Scientist: The target is an antibiotic biosynthesis monooxygenase from the Terrabacteria group, possibly one domain of it.

Target sequence: MMVLARIRQGDEEQFEAAYAEVTAKVAGTPGHIRDELLRPTADDDRYILLSEWENTAAFLAWEDAPIHKQTTTPLRPYWAGAVERNIHEVAYSLKEI

Starting binder: SLSEAEIERLFELLKKPAPDNTPLFLAVFRQLAADLFEAYQEEVARLKESGEATPEALERAKRDYSRRYDHLDGLRSDLMDHRDAVRARKAAAQ

Predicted complex (target, then binder):
């Protein structure tokens, strides 16, 4: 799962701190694997919130529950406009042998 | 507990010209969101204890929670837009 979001000017540090708080609460949710926050580079002005889950059903079950809104509340002040949300499945992963 | 109209009035009062109110308003937003979630949990517990926890009743409780949350989150968005507009006016005046 991936959320693409612009952050309100001047709030980037507060957003990153809120992200750390939120991911700590998501850890341990059934099916959750890990979270990563990606800062924008020169190619885009959006952050990417990557969340990896064992399967789409586990993520959708968490997302549909009221605990999802409650848990993500600390992030919501910092969005600059609408966020884009995308779900993808890993089709291929290269591992070192 | 505060009605939706009372919450709307509170957020309008928090827009008064004091950029330093941002920490207070964010604390209020978090507390009101927590109160909505607690009320949802209490309603689900009540339905289960009374034997009324049908799929339809549980779905109604979720929809009501989501509606109230989304209204609150809209107020939060409007207040942050207001803060940004105030900041832009100050920057232009310098």
């Amino acid at each position: 799962m991936m959320v693409l979001a612009r952050i309100r000017q001047g709030d980037e540090e507060q957003f990153e701190a809120a992200y750390a708080e939120v991911t700590a609460k998501v850890a341990g949710t059934p099916g959750h694997i890990r979270d990563e926050l990606l800062r924008p580079t020169a190619d885009d002005d959006r952050y990417i919130l990557l969340s990896e889950w064992e399967n789409t059903a586990a993520f959708l079950a968490w997302e549909d529950a009221p605990i999802h809104k409650q848990t993500t509340t600390p992030l919501r002040p910092y969005w600059a406009g609408a966020v884009e949300r995308n779900i993808h499945e890993v089709a291929y992963s290269l591992k070192e042998i | 507990s505060l009605s939706e109209a009372e919450i709307e009035r509170l957020f309008e009062l928090l827009k008064k010209p004091a950029p330093d109110n941002t920490p207070l308003f964010l604390a209020v937003f978090r507390q009101l969101a927590a109160d909505l979630f607690e009320a949802y949990q209490e309603e689900v517990a009540r339905l289960k204890e009374s034997g009324e926890a049908t799929p339809e009743a549980l779905e109604r409780a979720k929809r009501d929670y989501s509606r109230r949350y989304d209204h609150l989150d809209g107020l939060r968005s409007d207040l942050m837009d207001h803060r940004d507009a105030v900041r832009a006016r100050k920057a232009a005046a310098q």

All structures and binding effects here are computed, not measured.

The first round changes binder arginine 30 to tyrosine and glutamine 41 to glutamate, both in helix 2. Arg30 forms a salt bridge with target Glu21 and rests on target Pro74, while Gln41 has no steady contact. How does the predicted interaction change?

Colleague: It is essentially unaltered, so the starting design remains the running best. Tyr30 loses the bridge but lies against target Thr73, Pro74 and Pro77, perhaps an even trade. Glu41 makes no lasting contact.

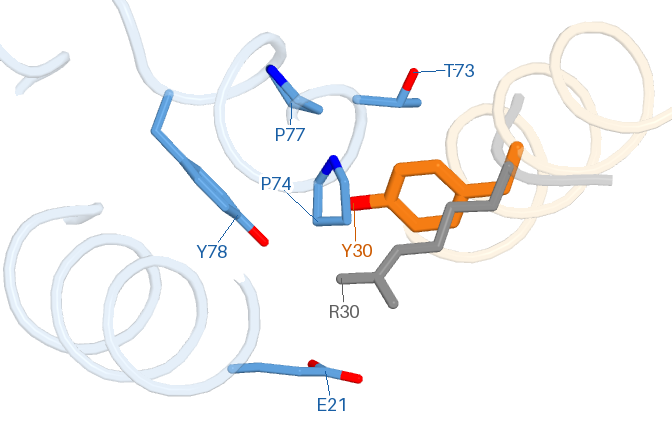
Arginine 30 to tyrosine near target Glu21, Thr73, Pro74 and Pro77, with the old side chain gray, the new one orange and target residues blue. Here and below, any dashes link polar atoms that lie close in one sampled model; a bond that most other predictions lack is treated as absent in the text.

Scientist: In binder helix 3, take lysine 62 to asparagine and tyrosine 69 to phenylalanine. Lys62 pairs with target Asp64 and touches Pro66. Tyr69 packs against target Lys69 and Arg76, and hydrogen-bonds to Thr73, Arg76 and the Lys69 backbone. Is the predicted effect positive, negative or null?

Colleague: Negative. Phe69 keeps the packing but, lacking a hydroxyl, loses the hydrogen bonds. Asn62 trades its salt bridge for a hydrogen bond to the target Asp64 backbone. Either loss could be responsible.

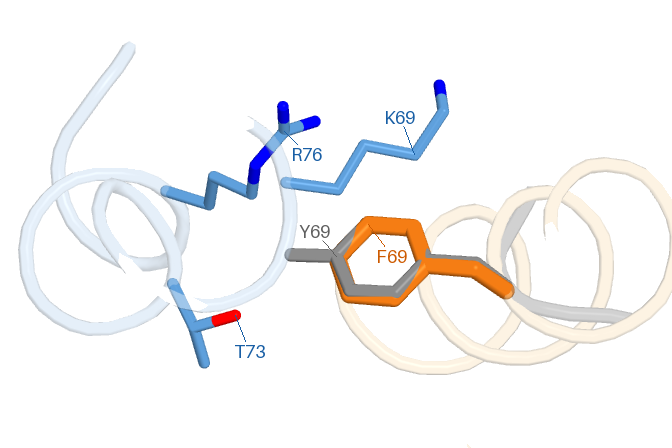
Tyrosine 69 to phenylalanine beside target Lys69, Thr73 and Arg76.

Scientist: Now pair arginine 30 to tyrosine with arginine 76 to asparagine. The binder's Arg76, in helix 3, contacts target Arg76 and Pro77 and sits near target Arg8. Does this reduce predicted binding?

Colleague: No, it increases it, and both changes enter the running best. Tyr30 covers target Thr73 and Pro74, and Asn76 only grazes Pro77. Binder Asp73 gains packing against target Arg76, and binder Ser77 a backbone hydrogen bond to target Arg8. Since Tyr30 brought no gain earlier, removing a positive charge near target arginines is the likelier explanation.

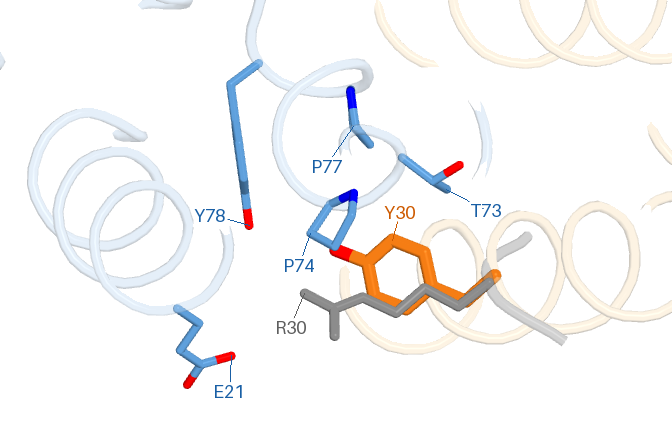
Arginine 30 to tyrosine with target Glu21, Thr73, Pro74 and Pro77.

Scientist: Further along binder helix 3 come aspartate 81 to tyrosine and aspartate 84 to glutamate. Both aspartates form salt bridges with target Arg8. What is the predicted consequence?

Colleague: Decline, and a large one. Glu84 keeps its bridge, but Tyr81 finds no steady partner, and the backbone hydrogen bonds from binder Ser77 and Met80 to target Arg8 disappear. That arginine may need both short acids to hold it.

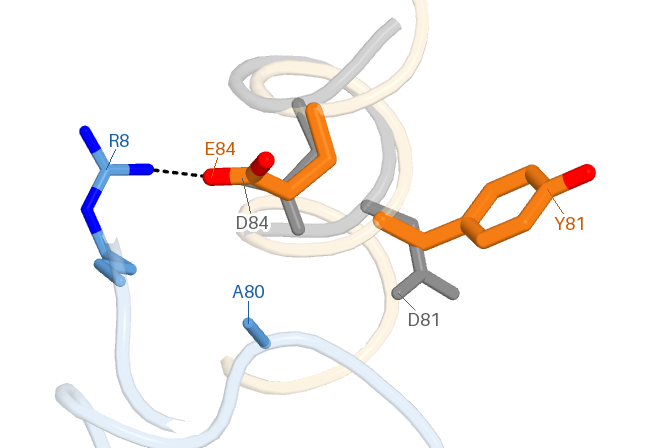
Aspartate 81 to tyrosine and aspartate 84 to glutamate near target Arg8, with the old binder laid onto the new pose.

Scientist: How would alanine 18 to asparagine, in a binder loop, and glutamate 49 to alanine, in helix 2, change engagement? Neither has a steady target contact.

Colleague: Predicted engagement is about the same, so neither is kept. The new side chains also stay clear of the target, which probably explains it.

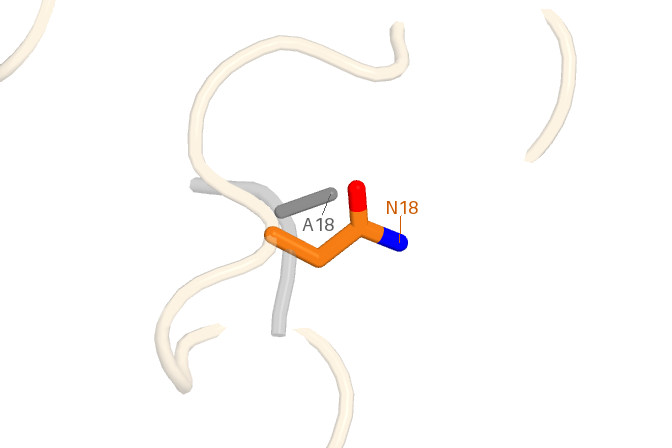
Alanine 18 to asparagine, with no target residue close enough to draw.

Scientist: Binder helix 3 next takes serine 66 to asparagine and arginine 83 to leucine. Ser66 brushes target Lys69, and Arg83 pairs with target Asp11. What is the expected affinity change?

Colleague: A predicted decrease. Asn66 packs against target Lys69, but Leu83 has no steady contact, and binder Met80 loses its backbone hydrogen bond to target Arg8. The missing salt bridge is a plausible cause.

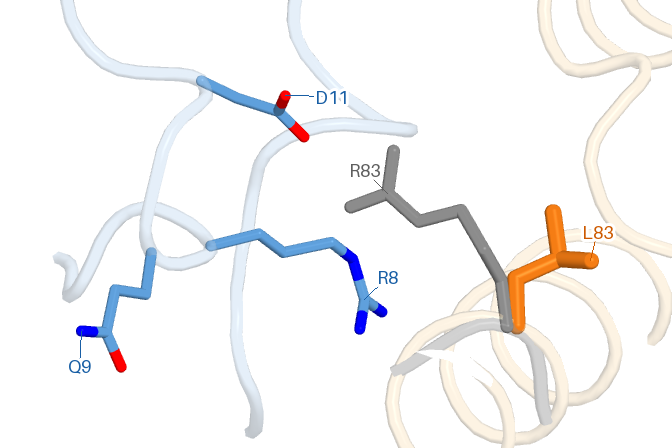
Arginine 83 to leucine near target Arg8, Gln9 and Asp11.

Scientist: Consider binder glutamate 4 to aspartate and proline 17 to glycine in helix 1, aspartate 20 to glutamate in a loop, and arginine 87 to lysine in helix 3. Only Arg87 reaches the target, skimming Gln9 and Asp11. What happens to the interaction?

Colleague: It is predicted to be enhanced, and all four join the running best. None of the new residues holds a target contact, and binder Met80 loses its backbone hydrogen bond to target Arg8, so the contacts don't explain the gain.

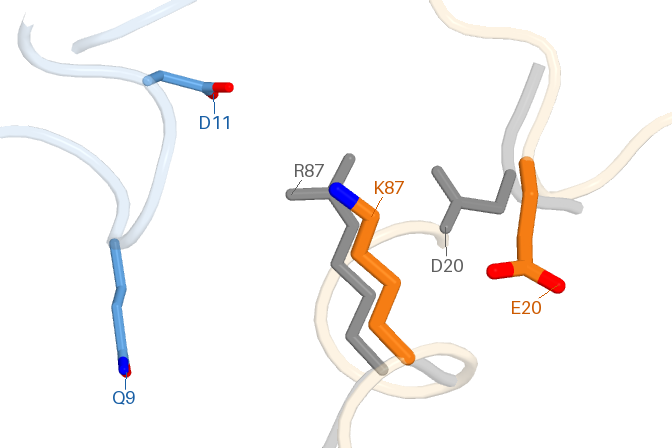
Arginine 87 to lysine and aspartate 20 to glutamate, with target Gln9 and Asp11.

Scientist: Next are binder phenylalanine 37 to isoleucine, tyrosine 65 to methionine, tyrosine 69 to proline and serine 77 to glutamine. On the target, Phe37 covers Pro66, Ile67 and Gln70, Tyr65 covers Pro66 and Lys69, Tyr69 makes its hydrogen bonds, and Ser77 meets Arg8. Positive, negative or null?

Colleague: Strongly negative in the prediction, with no reliable pose from which to read contacts. Three aromatic rings go at once, and proline may distort helix 3.

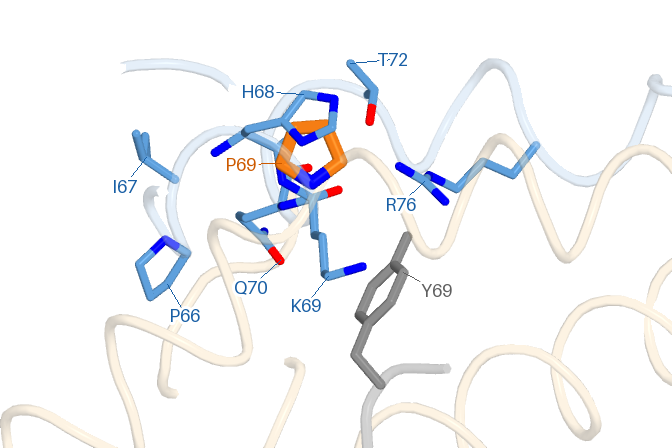
Tyrosine 69 to proline, laid onto the earlier design's pose near target Lys69, Gln70 and Arg76.

Scientist: In binder helix 2, Ala33 lightly touches target Gln70 and Thr73, and Ala34 just reaches Gln70. Do alanine 33 to leucine and alanine 34 to valine reduce binding?

Colleague: Yes, predicted binding drops sharply. Leu33 packs against target Thr73, Val34 still only grazes Gln70, and binder Tyr65 gains a hydrogen bond to Gln70. However, binder Phe29 loses target Arg76. Extra bulk may disturb how the helix sits.

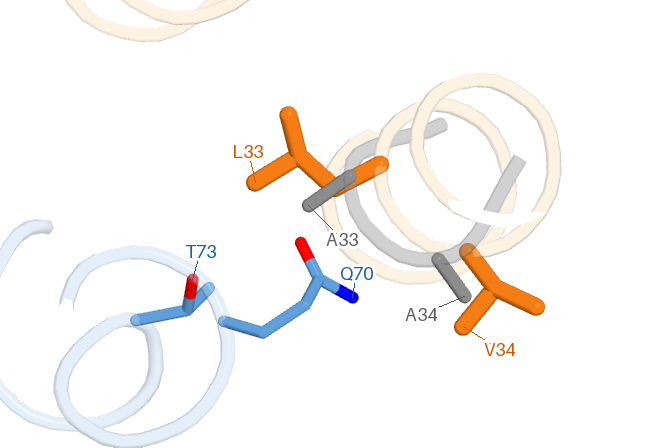
Alanine 33 to leucine and alanine 34 to valine beside target Gln70 and Thr73.

Scientist: What about binder phenylalanine 29 to valine and methionine 80 to glycine? From helix 2, Phe29 spans target Thr73, Arg76 and Pro77. From helix 3, Met80 lies against target Arg8 and Pro77. A verdict on the prediction?

Colleague: Decline, a steep one. Val29 scarcely reaches target Thr73, and Gly80 offers only a backbone hydrogen bond to Arg8. Shrinking both probably strips too much nonpolar cover from target Pro77.

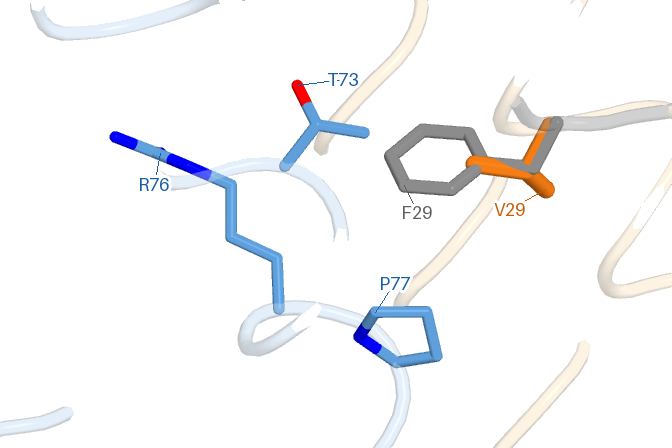
Phenylalanine 29 to valine facing target Thr73, Arg76 and Pro77.

Scientist: Take binder tyrosine 30 to asparagine, phenylalanine 37 to leucine, aspartate 70 to glutamate and arginine 83 to valine. The rings cover the target's Thr73 and Pro66 patches respectively, while Asp70 and Arg83 pair with target Lys69 and Asp11. How does engagement respond?

Colleague: It weakens greatly in the model. Asn30 hardly touches the target, Leu37 loses target Ile67, and Val83 cannot pair with Asp11, though Glu70 keeps its bridge. Several losses probably add up.

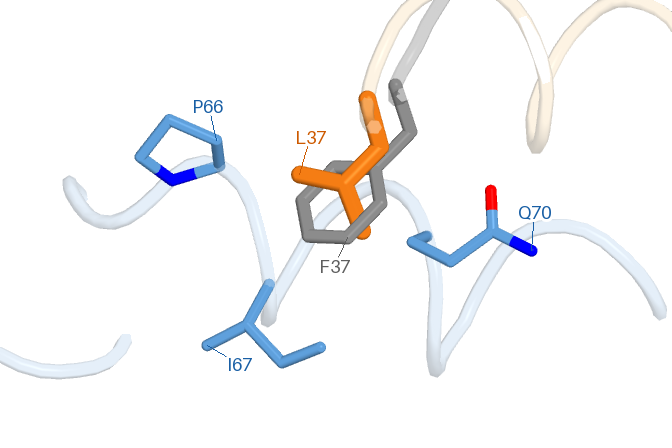
Phenylalanine 37 to leucine near target Pro66, Ile67 and Gln70.

Scientist: Now binder glutamate 8 to alanine, alanine 33 to phenylalanine, tyrosine 69 to tryptophan and methionine 80 to tyrosine. Glu8, in helix 1, has no steady contact. Ala33 and Tyr69 meet the target around Thr73, and Met80 at Arg8 and Pro77. What affinity change is expected?

Colleague: A large predicted decrease. The new rings all pack against the target, but Trp69 keeps only the hydrogen bond to target Thr73. Binder Leu26, Phe29 and Tyr30 each lose a contact, suggesting that the bulk displaces helix 2.

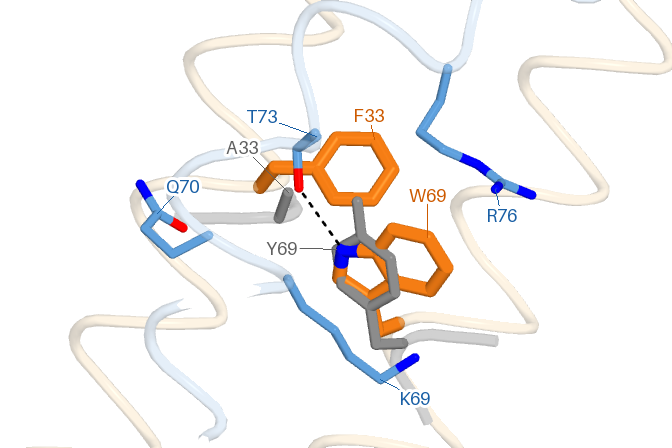
Tyrosine 69 to tryptophan and alanine 33 to phenylalanine near target Lys69, Gln70, Thr73 and Arg76.

Scientist: Suppose the binder takes phenylalanine 29 to histidine, phenylalanine 37 to glutamine, aspartate 70 to glutamine and methionine 80 to valine. Asp70 pairs with target Lys69, and the others pack around target Pro66 or Pro77. How is the interaction altered?

Colleague: It is predicted to be greatly diminished, and the pose is too uncertain to describe. Polar replacements for the phenylalanines plausibly suit those nonpolar prolines poorly.

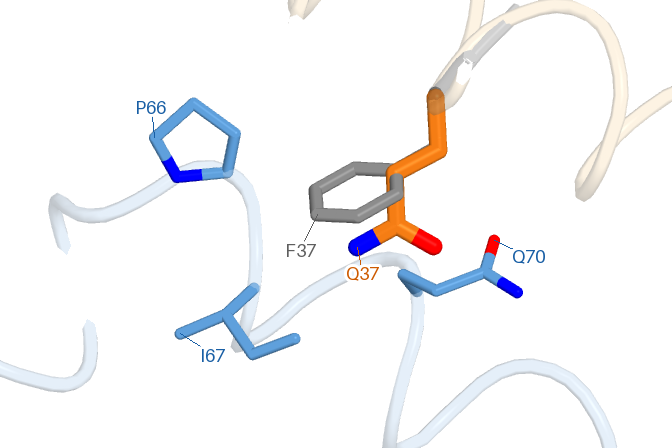
Phenylalanine 37 to glutamine, laid onto the earlier design's pose beside target Pro66, Ile67 and Gln70.

Scientist: Then come binder phenylalanine 37 to leucine, tyrosine 69 to phenylalanine, aspartate 70 to asparagine and aspartate 81 to glutamate. Phe37 reaches target Ile67, Tyr69 bonds around target Thr73, and the acids pair with target Lys69 and Arg8. Which way does predicted affinity move?

Colleague: Far down. Glu81 keeps its bridge, but Leu37 misses target Ile67, Phe69 makes no hydrogen bonds, and Asn70 has only a hydrogen bond to target Lys69. Each change looks conservative, yet their costs may accumulate.

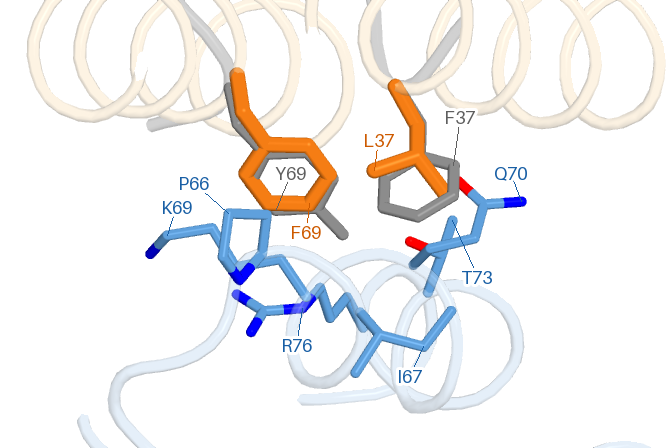
Tyrosine 69 to phenylalanine and phenylalanine 37 to leucine near target Pro66, Ile67, Lys69, Thr73 and Arg76.

Scientist: Consider binder leucine 26 to glutamine, alanine 34 to isoleucine, tyrosine 65 to histidine and arginine 83 to lysine. On the target, Leu26 touches Pro77, Ala34 brushes Gln70, Tyr65 covers Pro66 and Lys69, and Arg83 pairs with Asp11. Is binding reduced?

Colleague: Yes, heavily, by prediction. The first three keep their partners, but Lys83 misses target Asp11 despite its charge, and binder Glu59 comes near the like-charged target Asp64. Arginine's reach may matter, though no change is isolated.

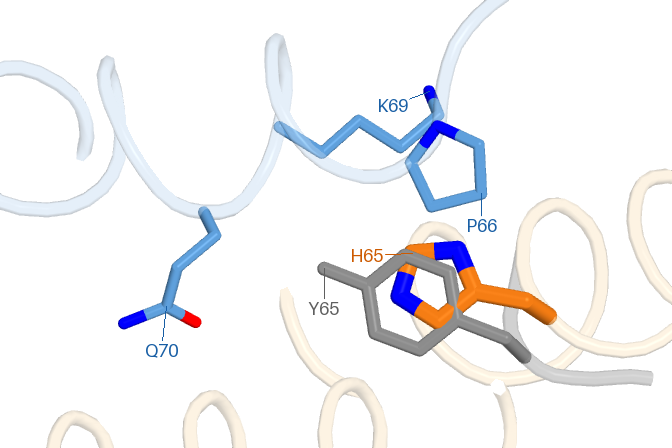
Tyrosine 65 to histidine beside target Pro66, Lys69 and Gln70.

Scientist: In binder helix 3, take serine 77 to arginine and methionine 80 to phenylalanine. Both old residues contact target Arg8, and Met80 also covers target Pro77. What is the consequence?

Colleague: None to speak of in the prediction, so the running best stands. Phe80 preserves the packing, both residues make backbone hydrogen bonds to target Arg8, and Arg77 reaches target Gly81. Binder Arg83 now sits near target Arg8, so repulsion may offset any gain.

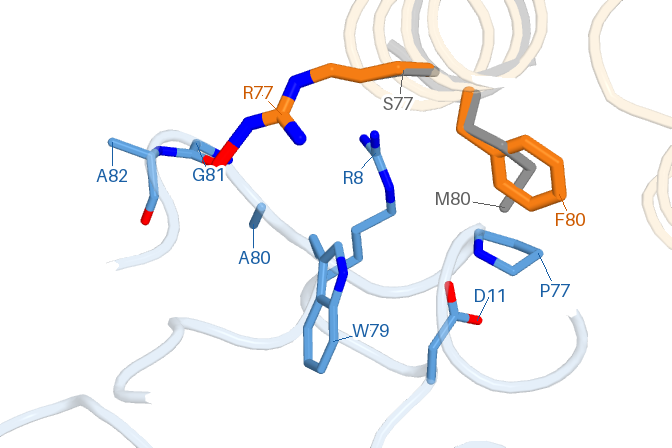
Serine 77 to arginine and methionine 80 to phenylalanine near target Arg8, Pro77 and Gly81.

Scientist: Next are binder tyrosine 40 to tryptophan, lysine 62 to histidine, tyrosine 69 to aspartate and methionine 80 to glutamate. Tyr40 and Lys62 touch target Pro66, while Tyr69 and Met80 lie against target Arg76 and Arg8 respectively. How does engagement change?

Colleague: Modelled engagement weakens severely, and no trustworthy pose emerges. Acids might seem suited to those arginines, but they probably cannot replace the packing of Tyr69 and Met80.

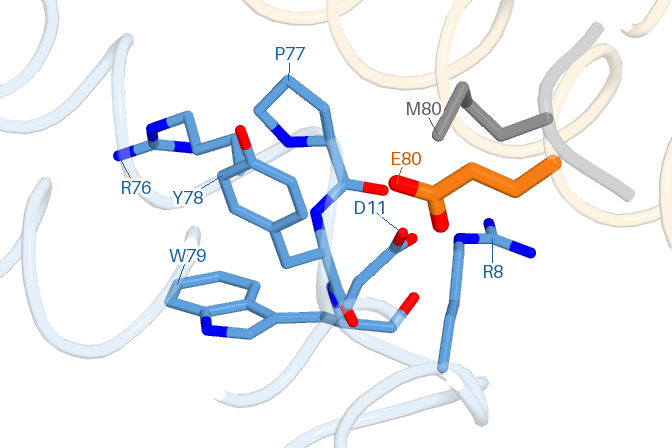
Methionine 80 to glutamate, laid onto the earlier design's pose near target Arg8, Arg76 and Pro77.

Scientist: Take binder phenylalanine 29 to leucine, tyrosine 30 to valine, lysine 62 to phenylalanine and tyrosine 65 to methionine. The first two share target Thr73, and the others share target Pro66. What is expected for affinity?

Colleague: A large predicted fall. Each loses a target partner: Leu29 loses Arg76, Val30 loses Thr73, Phe62 loses Asp64 and Met65 loses Lys69. Being nonpolar is apparently not enough without the shape or charge.

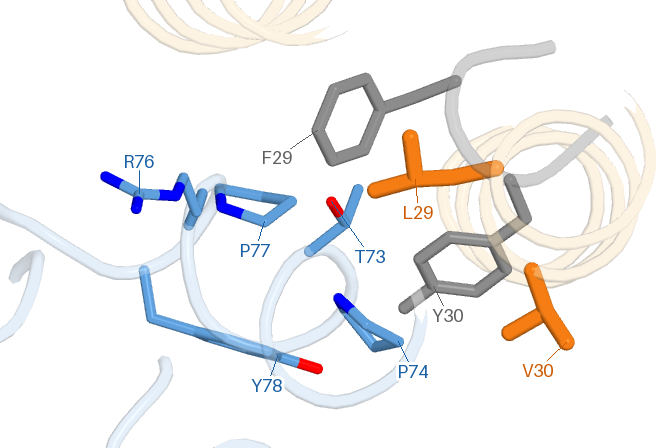
Phenylalanine 29 to leucine and tyrosine 30 to valine near target Thr73, Pro74, Arg76 and Pro77.

Scientist: Binder helix 3 takes lysine 62 to tyrosine, tyrosine 65 to leucine, tyrosine 69 to phenylalanine and asparagine 76 to serine. Lys62 pairs with target Asp64, both tyrosines pack against target Lys69, and Asn76 grazes target Pro77. What becomes of the interaction?

Colleague: It is much diminished in the prediction. Tyr62 loses the salt bridge, Leu65 only skims target Pro66, Phe69 lacks hydrogen bonds, and Ser76 has no steady contact. Helix 2 also sheds contacts, suggesting a wider shift.

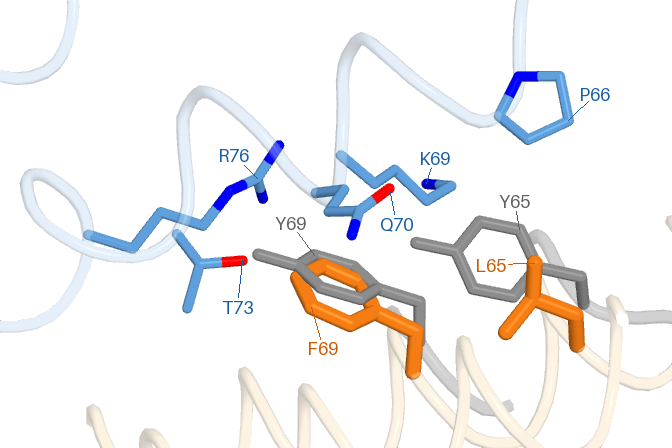
Tyrosine 69 to phenylalanine and tyrosine 65 to leucine near target Pro66, Lys69, Thr73 and Arg76.

Scientist: Which design is best overall?

Colleague: The one from round seven, carrying Asp4, Gly17, Glu20, Tyr30, Asn76 and Lys87. It is predicted to bind far better than the start, with a confidently modelled interface.

Final binder: SLSDAEIERLFELLKKGAPENTPLFLAVFYQLAADLFEAYQEEVARLKESGEATPEALERAKRDYSRRYDHLDGLNSDLMDHRDAVKARKAAAQ

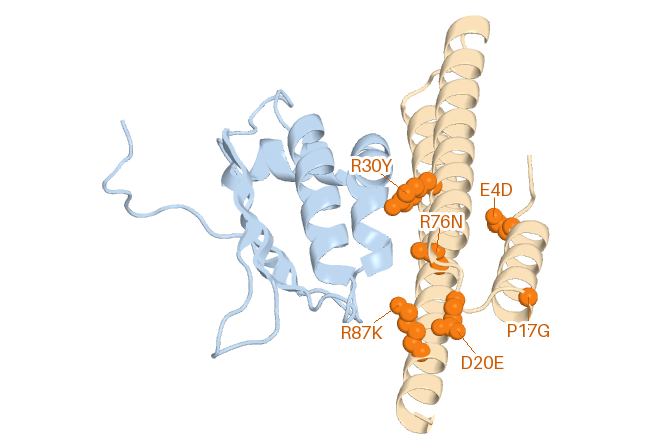
The whole final complex, with the target pale blue, the binder pale orange and side chains that differ from the start as orange spheres.

Scientist: What does this target want from a binder?

Colleague: The predictions favor broad nonpolar side chains over its prolines. Binder Phe37, Tyr40 and Tyr65 surround target Pro66, while binder Leu26, Phe29, Tyr30 and Met80 cover target Pro74 and Pro77. Binder position 80 also appears to accept phenylalanine, and position 69 favors tyrosine for both ring and hydroxyl.

Around that core they favor matched charges: binder Lys62 with target Asp64, Asp70 with target Lys69, Asp73 with target Arg76, Asp81 and Asp84 with target Arg8, and Arg83 with target Asp11.

They disfavor a positive charge at binder position 76, extra bulk at 33 and 34, and smaller or polar replacements for the core rings. Because the changes came in groups, each single-position preference remains an inference.